Designing a minibinder for a Nocardioides DUF6318 protein

How can a small helical protein cover a hydrophobic patch while accommodating the charged and polar groups around it? That is the problem posed by this site on the DUF6318 domain-containing protein from Nocardioides, where strands carry leucine, isoleucine and tyrosine alongside acidic and basic residues, and nearby loops offer serine, threonine and proline.

Target sequence: MRPLRALAATAVALALMAGCSDDDPAPTEPSSTPTESRPPTASPTPETPEEPALPDAARKATKAGARAFISYYWDLINYAQVTGDVKALKRVSGPTCEGCRRATKAVENLYSDGGHAEGGEYALTIEKVKRLTASGSPPGAEAFIRVRNAEQRIIRGSDVETSAPKTSRFVTYLIWVDGAWRTDILEPR

Starting binder: MKKKSKSTQILEAFRKATPEEQREIAKAWLKYQFPDAKNPSESDVKEVLNLLRVFAQSMSDDD

All structures and outcomes here are computed rather than measured, and real binding may differ.

The starting binder is the first current lead. Its third helix lies against the target's strands, its first helix reaches target Tyr173, Ile185 and Glu187, and the end of its second helix sits near target Thr96, Glu98 and Arg101. Every swap is made in the binder.

1. Problem: What does swapping Gln57 to Asp do to affinity? Solution: It sharply lowers predicted affinity. Gln57, on the third helix, rests against target Leu132 and Ala134, whereas the mutant has no reliable docking position. A shorter, charged side chain plausibly suits these nonpolar neighbours poorly. Gln57 stays.

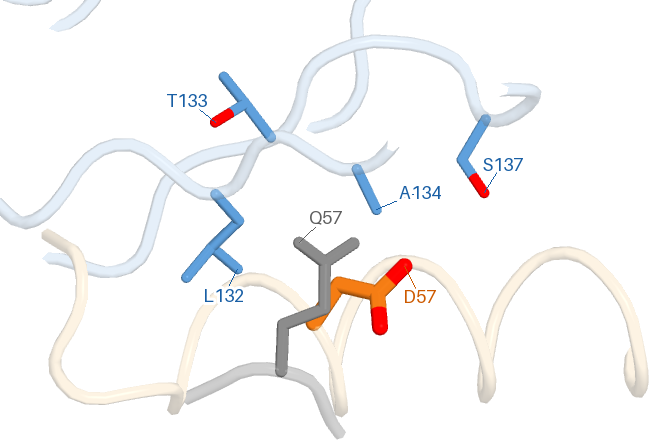
Gln57 to Asp, overlaid on the lead's pose, with the old side chain gray, the new one orange, and target Leu132, Thr133, Ala134 and Ser137 blue. The close-ups each come from a single predicted structure, whose polar contacts are dashed; only those that persist from model to model count as bonds in the text.

2. Problem: The Gln57 to Asn mutant binds better than the current lead. Agree or disagree? Solution: Disagree; it is predicted to bind far worse. Asn keeps the neutral amide, yet the binder's placement again becomes uncertain. Charge alone therefore cannot explain both results, and lost reach toward target Leu132 and Ala134 is a likelier shared cause. The swap is dropped.

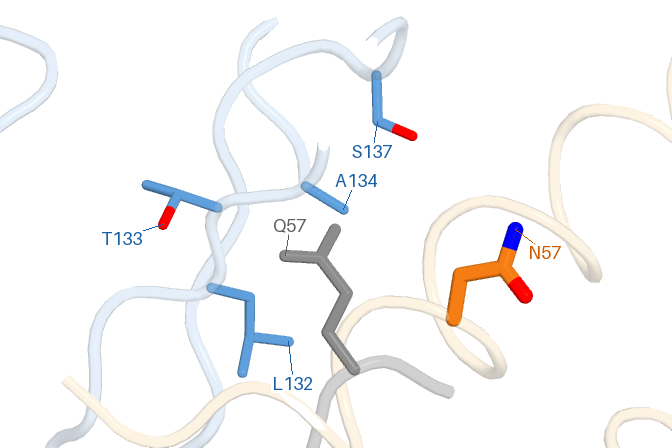
Gln57 to Asn beside target Leu132 and Ala134.

3. Problem: Do Pro40 to Glu, Asp44 to Arg, Glu47 to Leu and Phe55 to Leu together weaken binding? Solution: Yes, greatly, in the prediction. Binder Pro40 and Asp44 have no consistent target partner, but Glu47 forms a salt bridge with target Arg182, and Phe55 nestles among target Tyr173, Leu174, Ile175, Asp184 and Ile185. Losing the charge pair or the ring could explain why no convincing complex emerges, though neither is tested alone. The lead is unchanged.

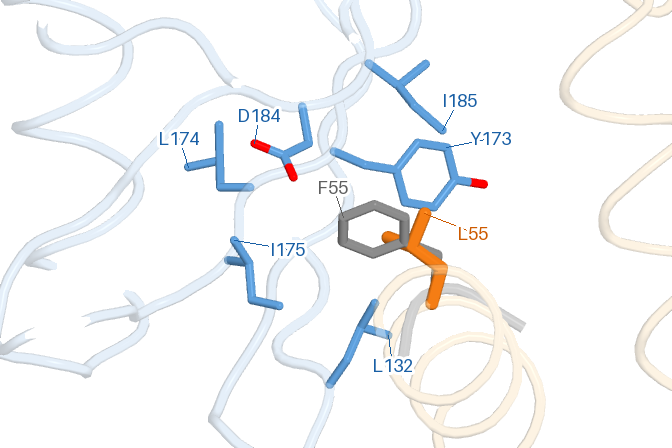
Phe55 to Leu, overlaid on the lead's pose, near target Tyr173, Ile175 and Ile185.

4. Problem: What do Ser7 to Asp, Gln33 to Met, Leu51 to Ile and Gln57 to Lys do to affinity? Solution: Computed affinity falls steeply. All four original residues touch the target, and the mutant cannot be placed with confidence. Asp7 might be repelled by target Glu187, to which Ser7 hydrogen-bonds, but the blame cannot be apportioned. None is kept.

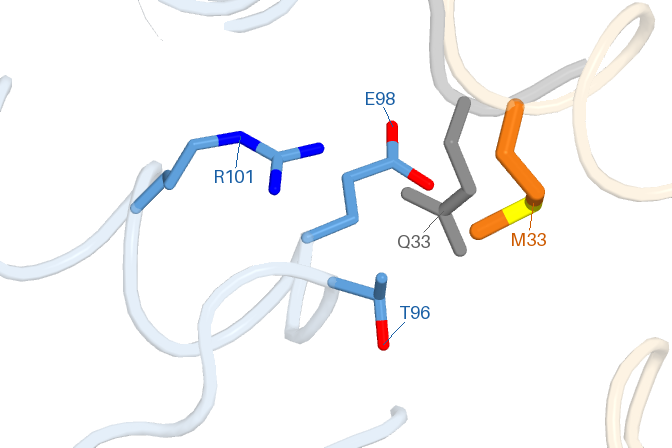
Gln33 to Met, overlaid on the lead's pose, near target Thr96, Glu98 and Arg101.

5. Problem: Combining Ser5 to His, Glu47 to Tyr, Leu51 to Tyr and Phe55 to Val improves on the current lead. Agree or disagree? Solution: Disagree; modelled binding is far worse. Binder Ser5 only grazes the target, but Leu51 and Phe55 both press on target Ile175 and Asp184. Enlarging one and shrinking the other may spoil that fit, while Tyr47 lacks the charge to pair with target Arg182. No dependable pose is available to check this, and the lead stands.

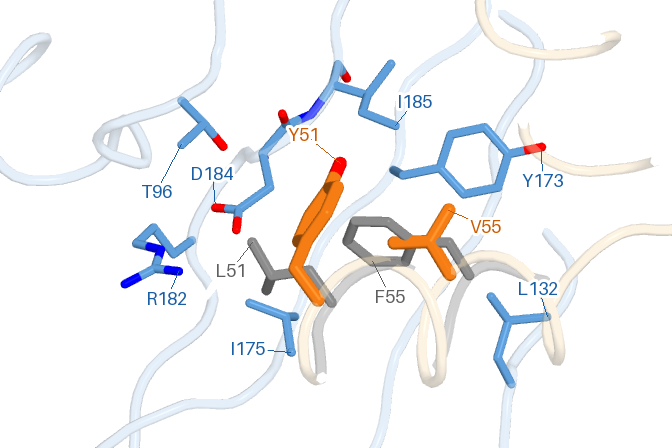
Phe55 to Val and Leu51 to Tyr, overlaid on the lead's pose, near target Tyr173, Ile175 and Asp184.

6. Problem: Does Ser7 to Tyr weaken binding? Solution: Yes, it is expected to. Ser7, on the first helix, sits against target Ile185 and hydrogen-bonds to target Glu187 through both backbone and side chain. The mutant's docking is uncertain, perhaps because a bulky ring cannot put its hydroxyl where serine does. Ser7 remains.

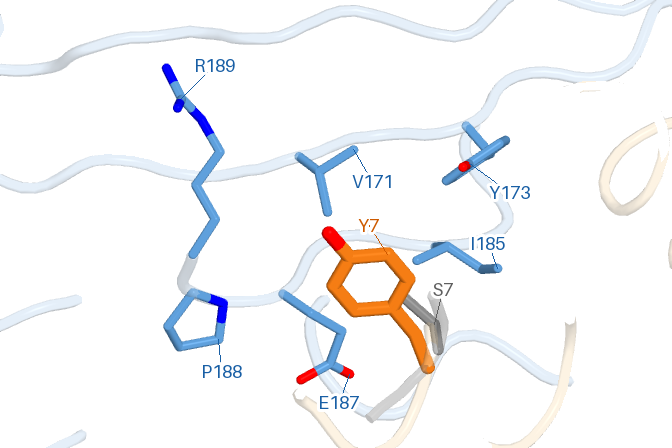
Ser7 to Tyr near target Ile185 and Glu187.

7. Problem: What does Ser60 to Asp do to affinity? Solution: It raises predicted affinity. In the loop after the third helix, Ser60 merely brushes target Lys130, while Asp60 makes a backbone hydrogen bond to it. The negative charge may help draw the loop toward the lysine. Binder Gln33 also gains contact with target Thr96. This mutant becomes the current lead.

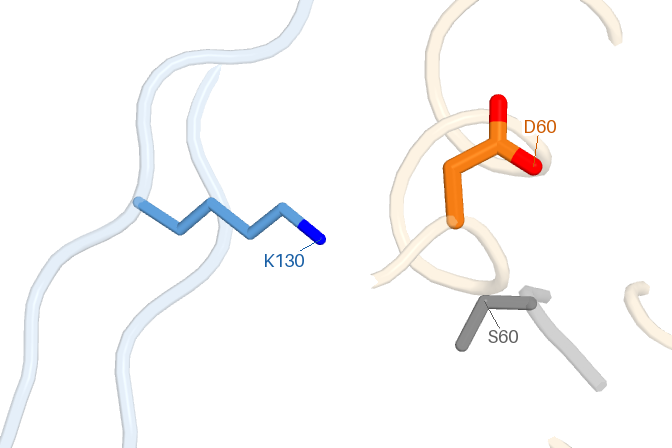
Ser60 to Asp beside target Lys130.

8. Problem: The Gln33 to Phe mutant outperforms the current lead. Agree or disagree? Solution: Disagree; computed binding is much weaker. In this lead, Gln33 on the second helix hydrogen-bonds to target Arg101 and the backbone of target Thr96. A phenyl ring cannot replace the amide's hydrogen bonds, which may be why no clear binding mode is found. Gln33 stays.

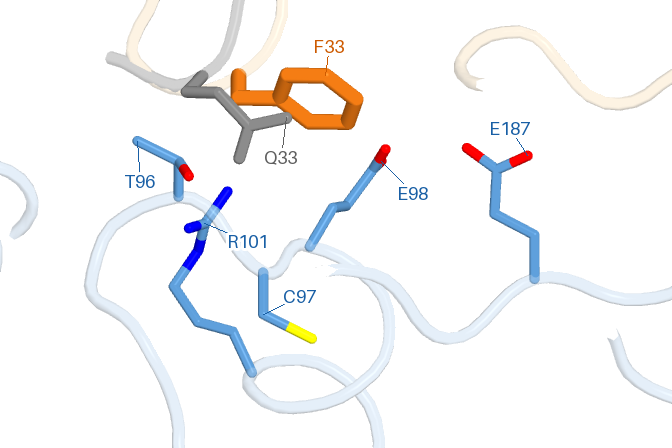
Gln33 to Phe, overlaid on the lead's pose, near target Thr96 and Arg101.

9. Problem: Does pairing Gln33 to Phe with Asn50 to Arg weaken binding? Solution: Yes, the predicted loss is large. Binder Asn50, on the third helix, has no regular target contact, and arginine there does not restore a credible complex. Since Phe33 is damaging by itself, this says little about Arg50. Both are discarded.

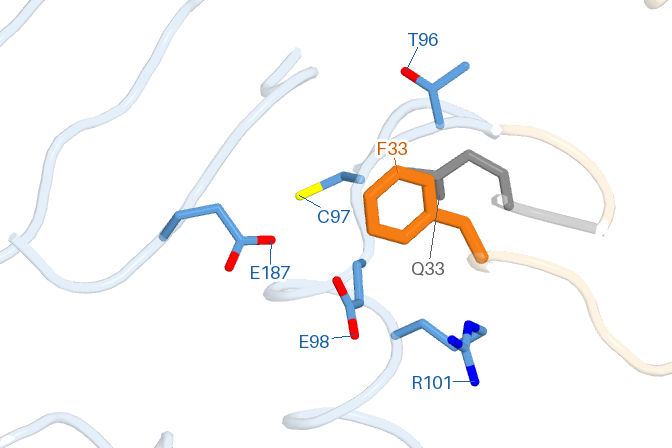
Gln33 to Phe near target Thr96, Glu98 and Arg101.

10. Problem: What does Asp60 to Tyr do to affinity? Solution: It greatly lowers modelled affinity. The lead's backbone hydrogen bond to target Lys130 gives way to an unsettled complex. Tyrosine has the same backbone atoms, so the side chain probably matters: both bulk and lost charge could disturb the loop. Asp60 is retained.

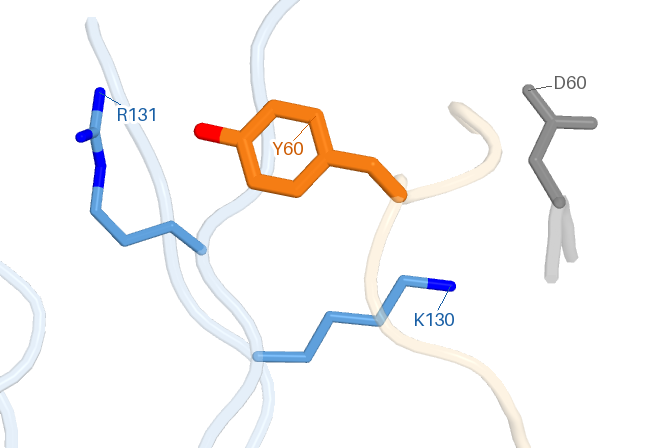
Asp60 to Tyr, overlaid on the lead's pose, near target Lys130 and Arg131.

11. Problem: Gln33 to Met makes a better binder than the current lead. Agree or disagree? Solution: Disagree; it is expected to bind far worse. Methionine resembles glutamine in length and flexibility, yet yields no trustworthy pose. Together with the Phe33 result, this suggests that target Thr96 and Arg101 favor a polar partner. The lead holds.

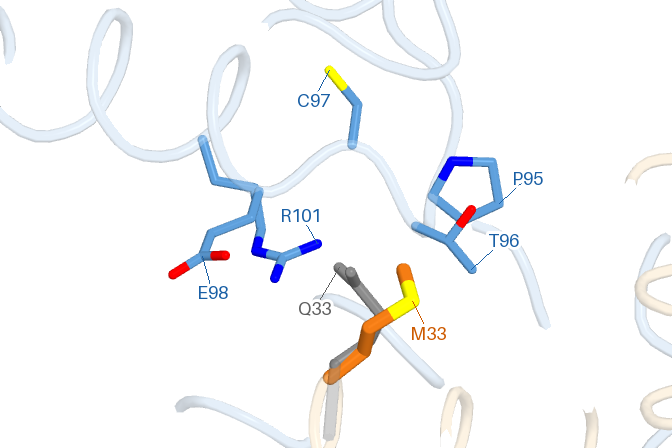
Gln33 to Met, overlaid on the lead's pose, near target Pro95, Thr96 and Arg101.

12. Problem: Do Gln33 to Asn and Phe34 to Asn weaken binding? Solution: No, they greatly strengthen predicted binding. Asn33 gives up the hydrogen bond to target Thr96 but still lies against it, and both touches and hydrogen-bonds to target Arg101. In the adjoining binder loop, Phe34 leans on target Thr96, whereas Asn34 only skims target Pro95. Elsewhere, binder Trp29 shifts from target Ile185 to Thr96, and binder Asn50 and Val54 engage target Ser137, while binder Gln57 and Ser58 lose contact with target Leu132 and Glu142, respectively. The binder seems to reseat itself, and neither swap can be credited alone. Both enter the current lead.

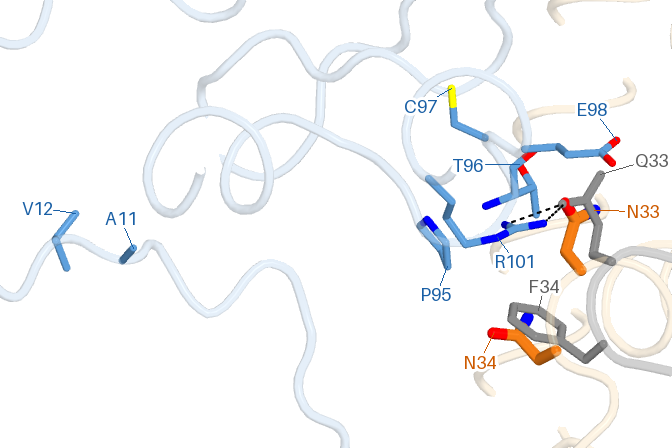
Gln33 to Asn and Phe34 to Asn near target Pro95, Thr96 and Arg101.

13. Problem: What does Asn50 to Tyr do to affinity? Solution: Predicted affinity drops sharply. Asn50 makes a backbone hydrogen bond to target Ser137, but Tyr50 has only glancing contact with target Ser137 and Pro138. Binder Val54 also leaves target Ser137, binder Asn33 loses contacts with target Arg101, and binder Trp29 returns to target Ile185. The ring may prevent a close approach to this target loop. The swap is rejected.

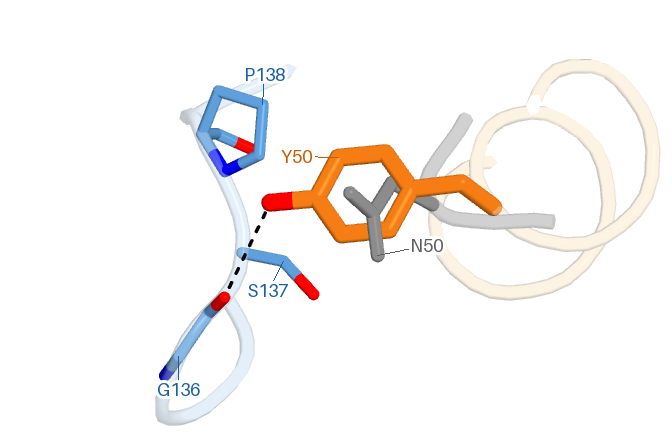
Asn50 to Tyr beside target Gly136, Ser137 and Pro138.

14. Problem: The Asn50 to Ala mutant beats the current lead. Agree or disagree? Solution: Disagree; computed binding is about equal. Ala50 preserves the backbone hydrogen bond and rests against target Ser137, so the amide appears dispensable. Binder Val54 trades target Ile175 for Thr133 and Ala134. The lead keeps Asn50.

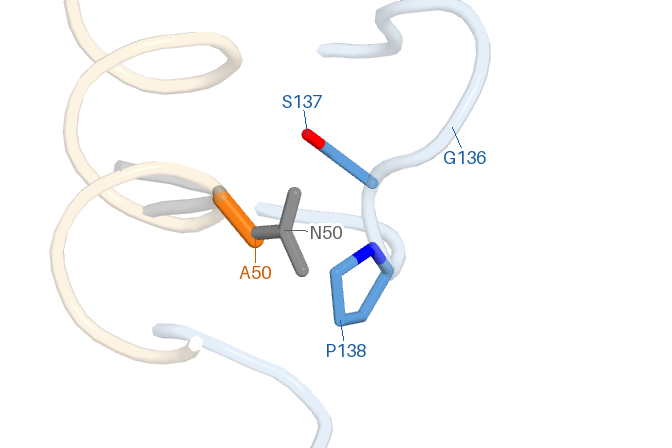
Asn50 to Ala beside target Gly136, Ser137 and Pro138.

15. Problem: Does Lys6 to Arg weaken binding? Solution: No, modelled binding looks unaffected. Either positive side chain, on the first helix, scarcely reaches target Glu187. A salt bridge between binder Asp61 and target Lys130 disappears without evident cost. Lys6 stays.

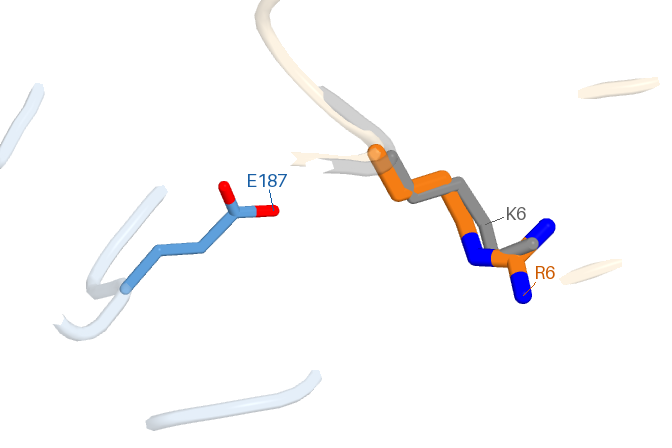
Lys6 to Arg near target Glu187.

16. Problem: What do Trp29 to Tyr, Tyr32 to Glu, Asn50 to Ala and Met59 to Leu do to affinity? Solution: They raise predicted affinity. Tyr29 keeps a ring against target Thr96, and Ala50 again fits against target Ser137. Glu32 forfeits tyrosine's hydrogen bond and packing with target Glu98, and Leu59 loses a faint contact with target Tyr173. Binder Asn34, Pro35 and Val54 gain contact with target Pro95, Arg101 and Thr133, respectively. Val54 leaves target Ile175, and binder Asn33 retains only its backbone bond to target Arg101. These mixed changes do not clearly explain the gain, and Ala50 alone is neutral. All four are carried forward.

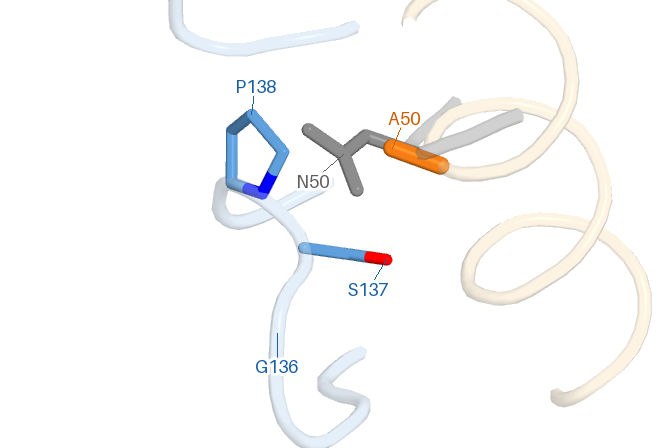
Asn50 to Ala with target Gly136, Ser137 and Pro138.

This last mutant is the best design overall and is predicted to bind far better than the start, with a confidently modelled interface. Its new residues are Tyr29, Glu32, Asn33, Asn34, Ala50, Leu59 and Asp60.

Final binder: MKKKSKSTQILEAFRKATPEEQREIAKAYLKENNPDAKNPSESDVKEVLALLRVFAQSLDDDD

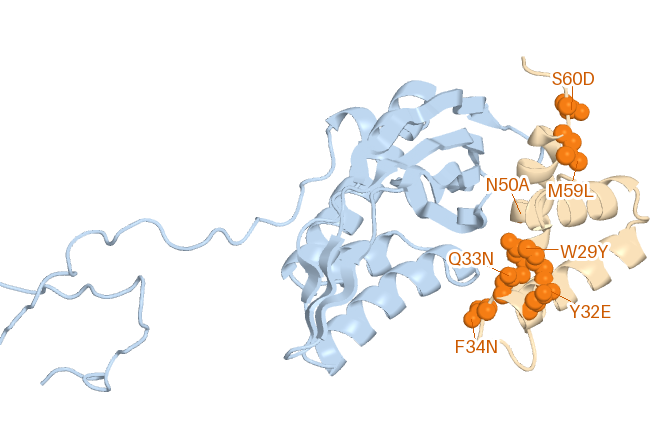
The final complex, with the target pale blue, the binder pale orange and side chains that differ from the start as orange spheres.

The predictions favor a hydrophobic third-helix face, with binder Leu51 and Phe55 over target Ile175 and its neighbours, although these two are only changed alongside other swaps. Binder Val54 and Ser58 extend that face to target Leu132, where glutamine at binder position 57 does better than the shorter Asp or Asn.

Around this core, they favor serine at binder position 7 beside target Glu187, asparagines at 33 and 34 as a pair near target Pro95, Thr96 and Arg101, a compact residue at 50 beside target Ser137, and aspartate at 60 near target Lys130. They argue against nonpolar side chains at binder position 33 and the bulk of tyrosine at 7, 50 or 60.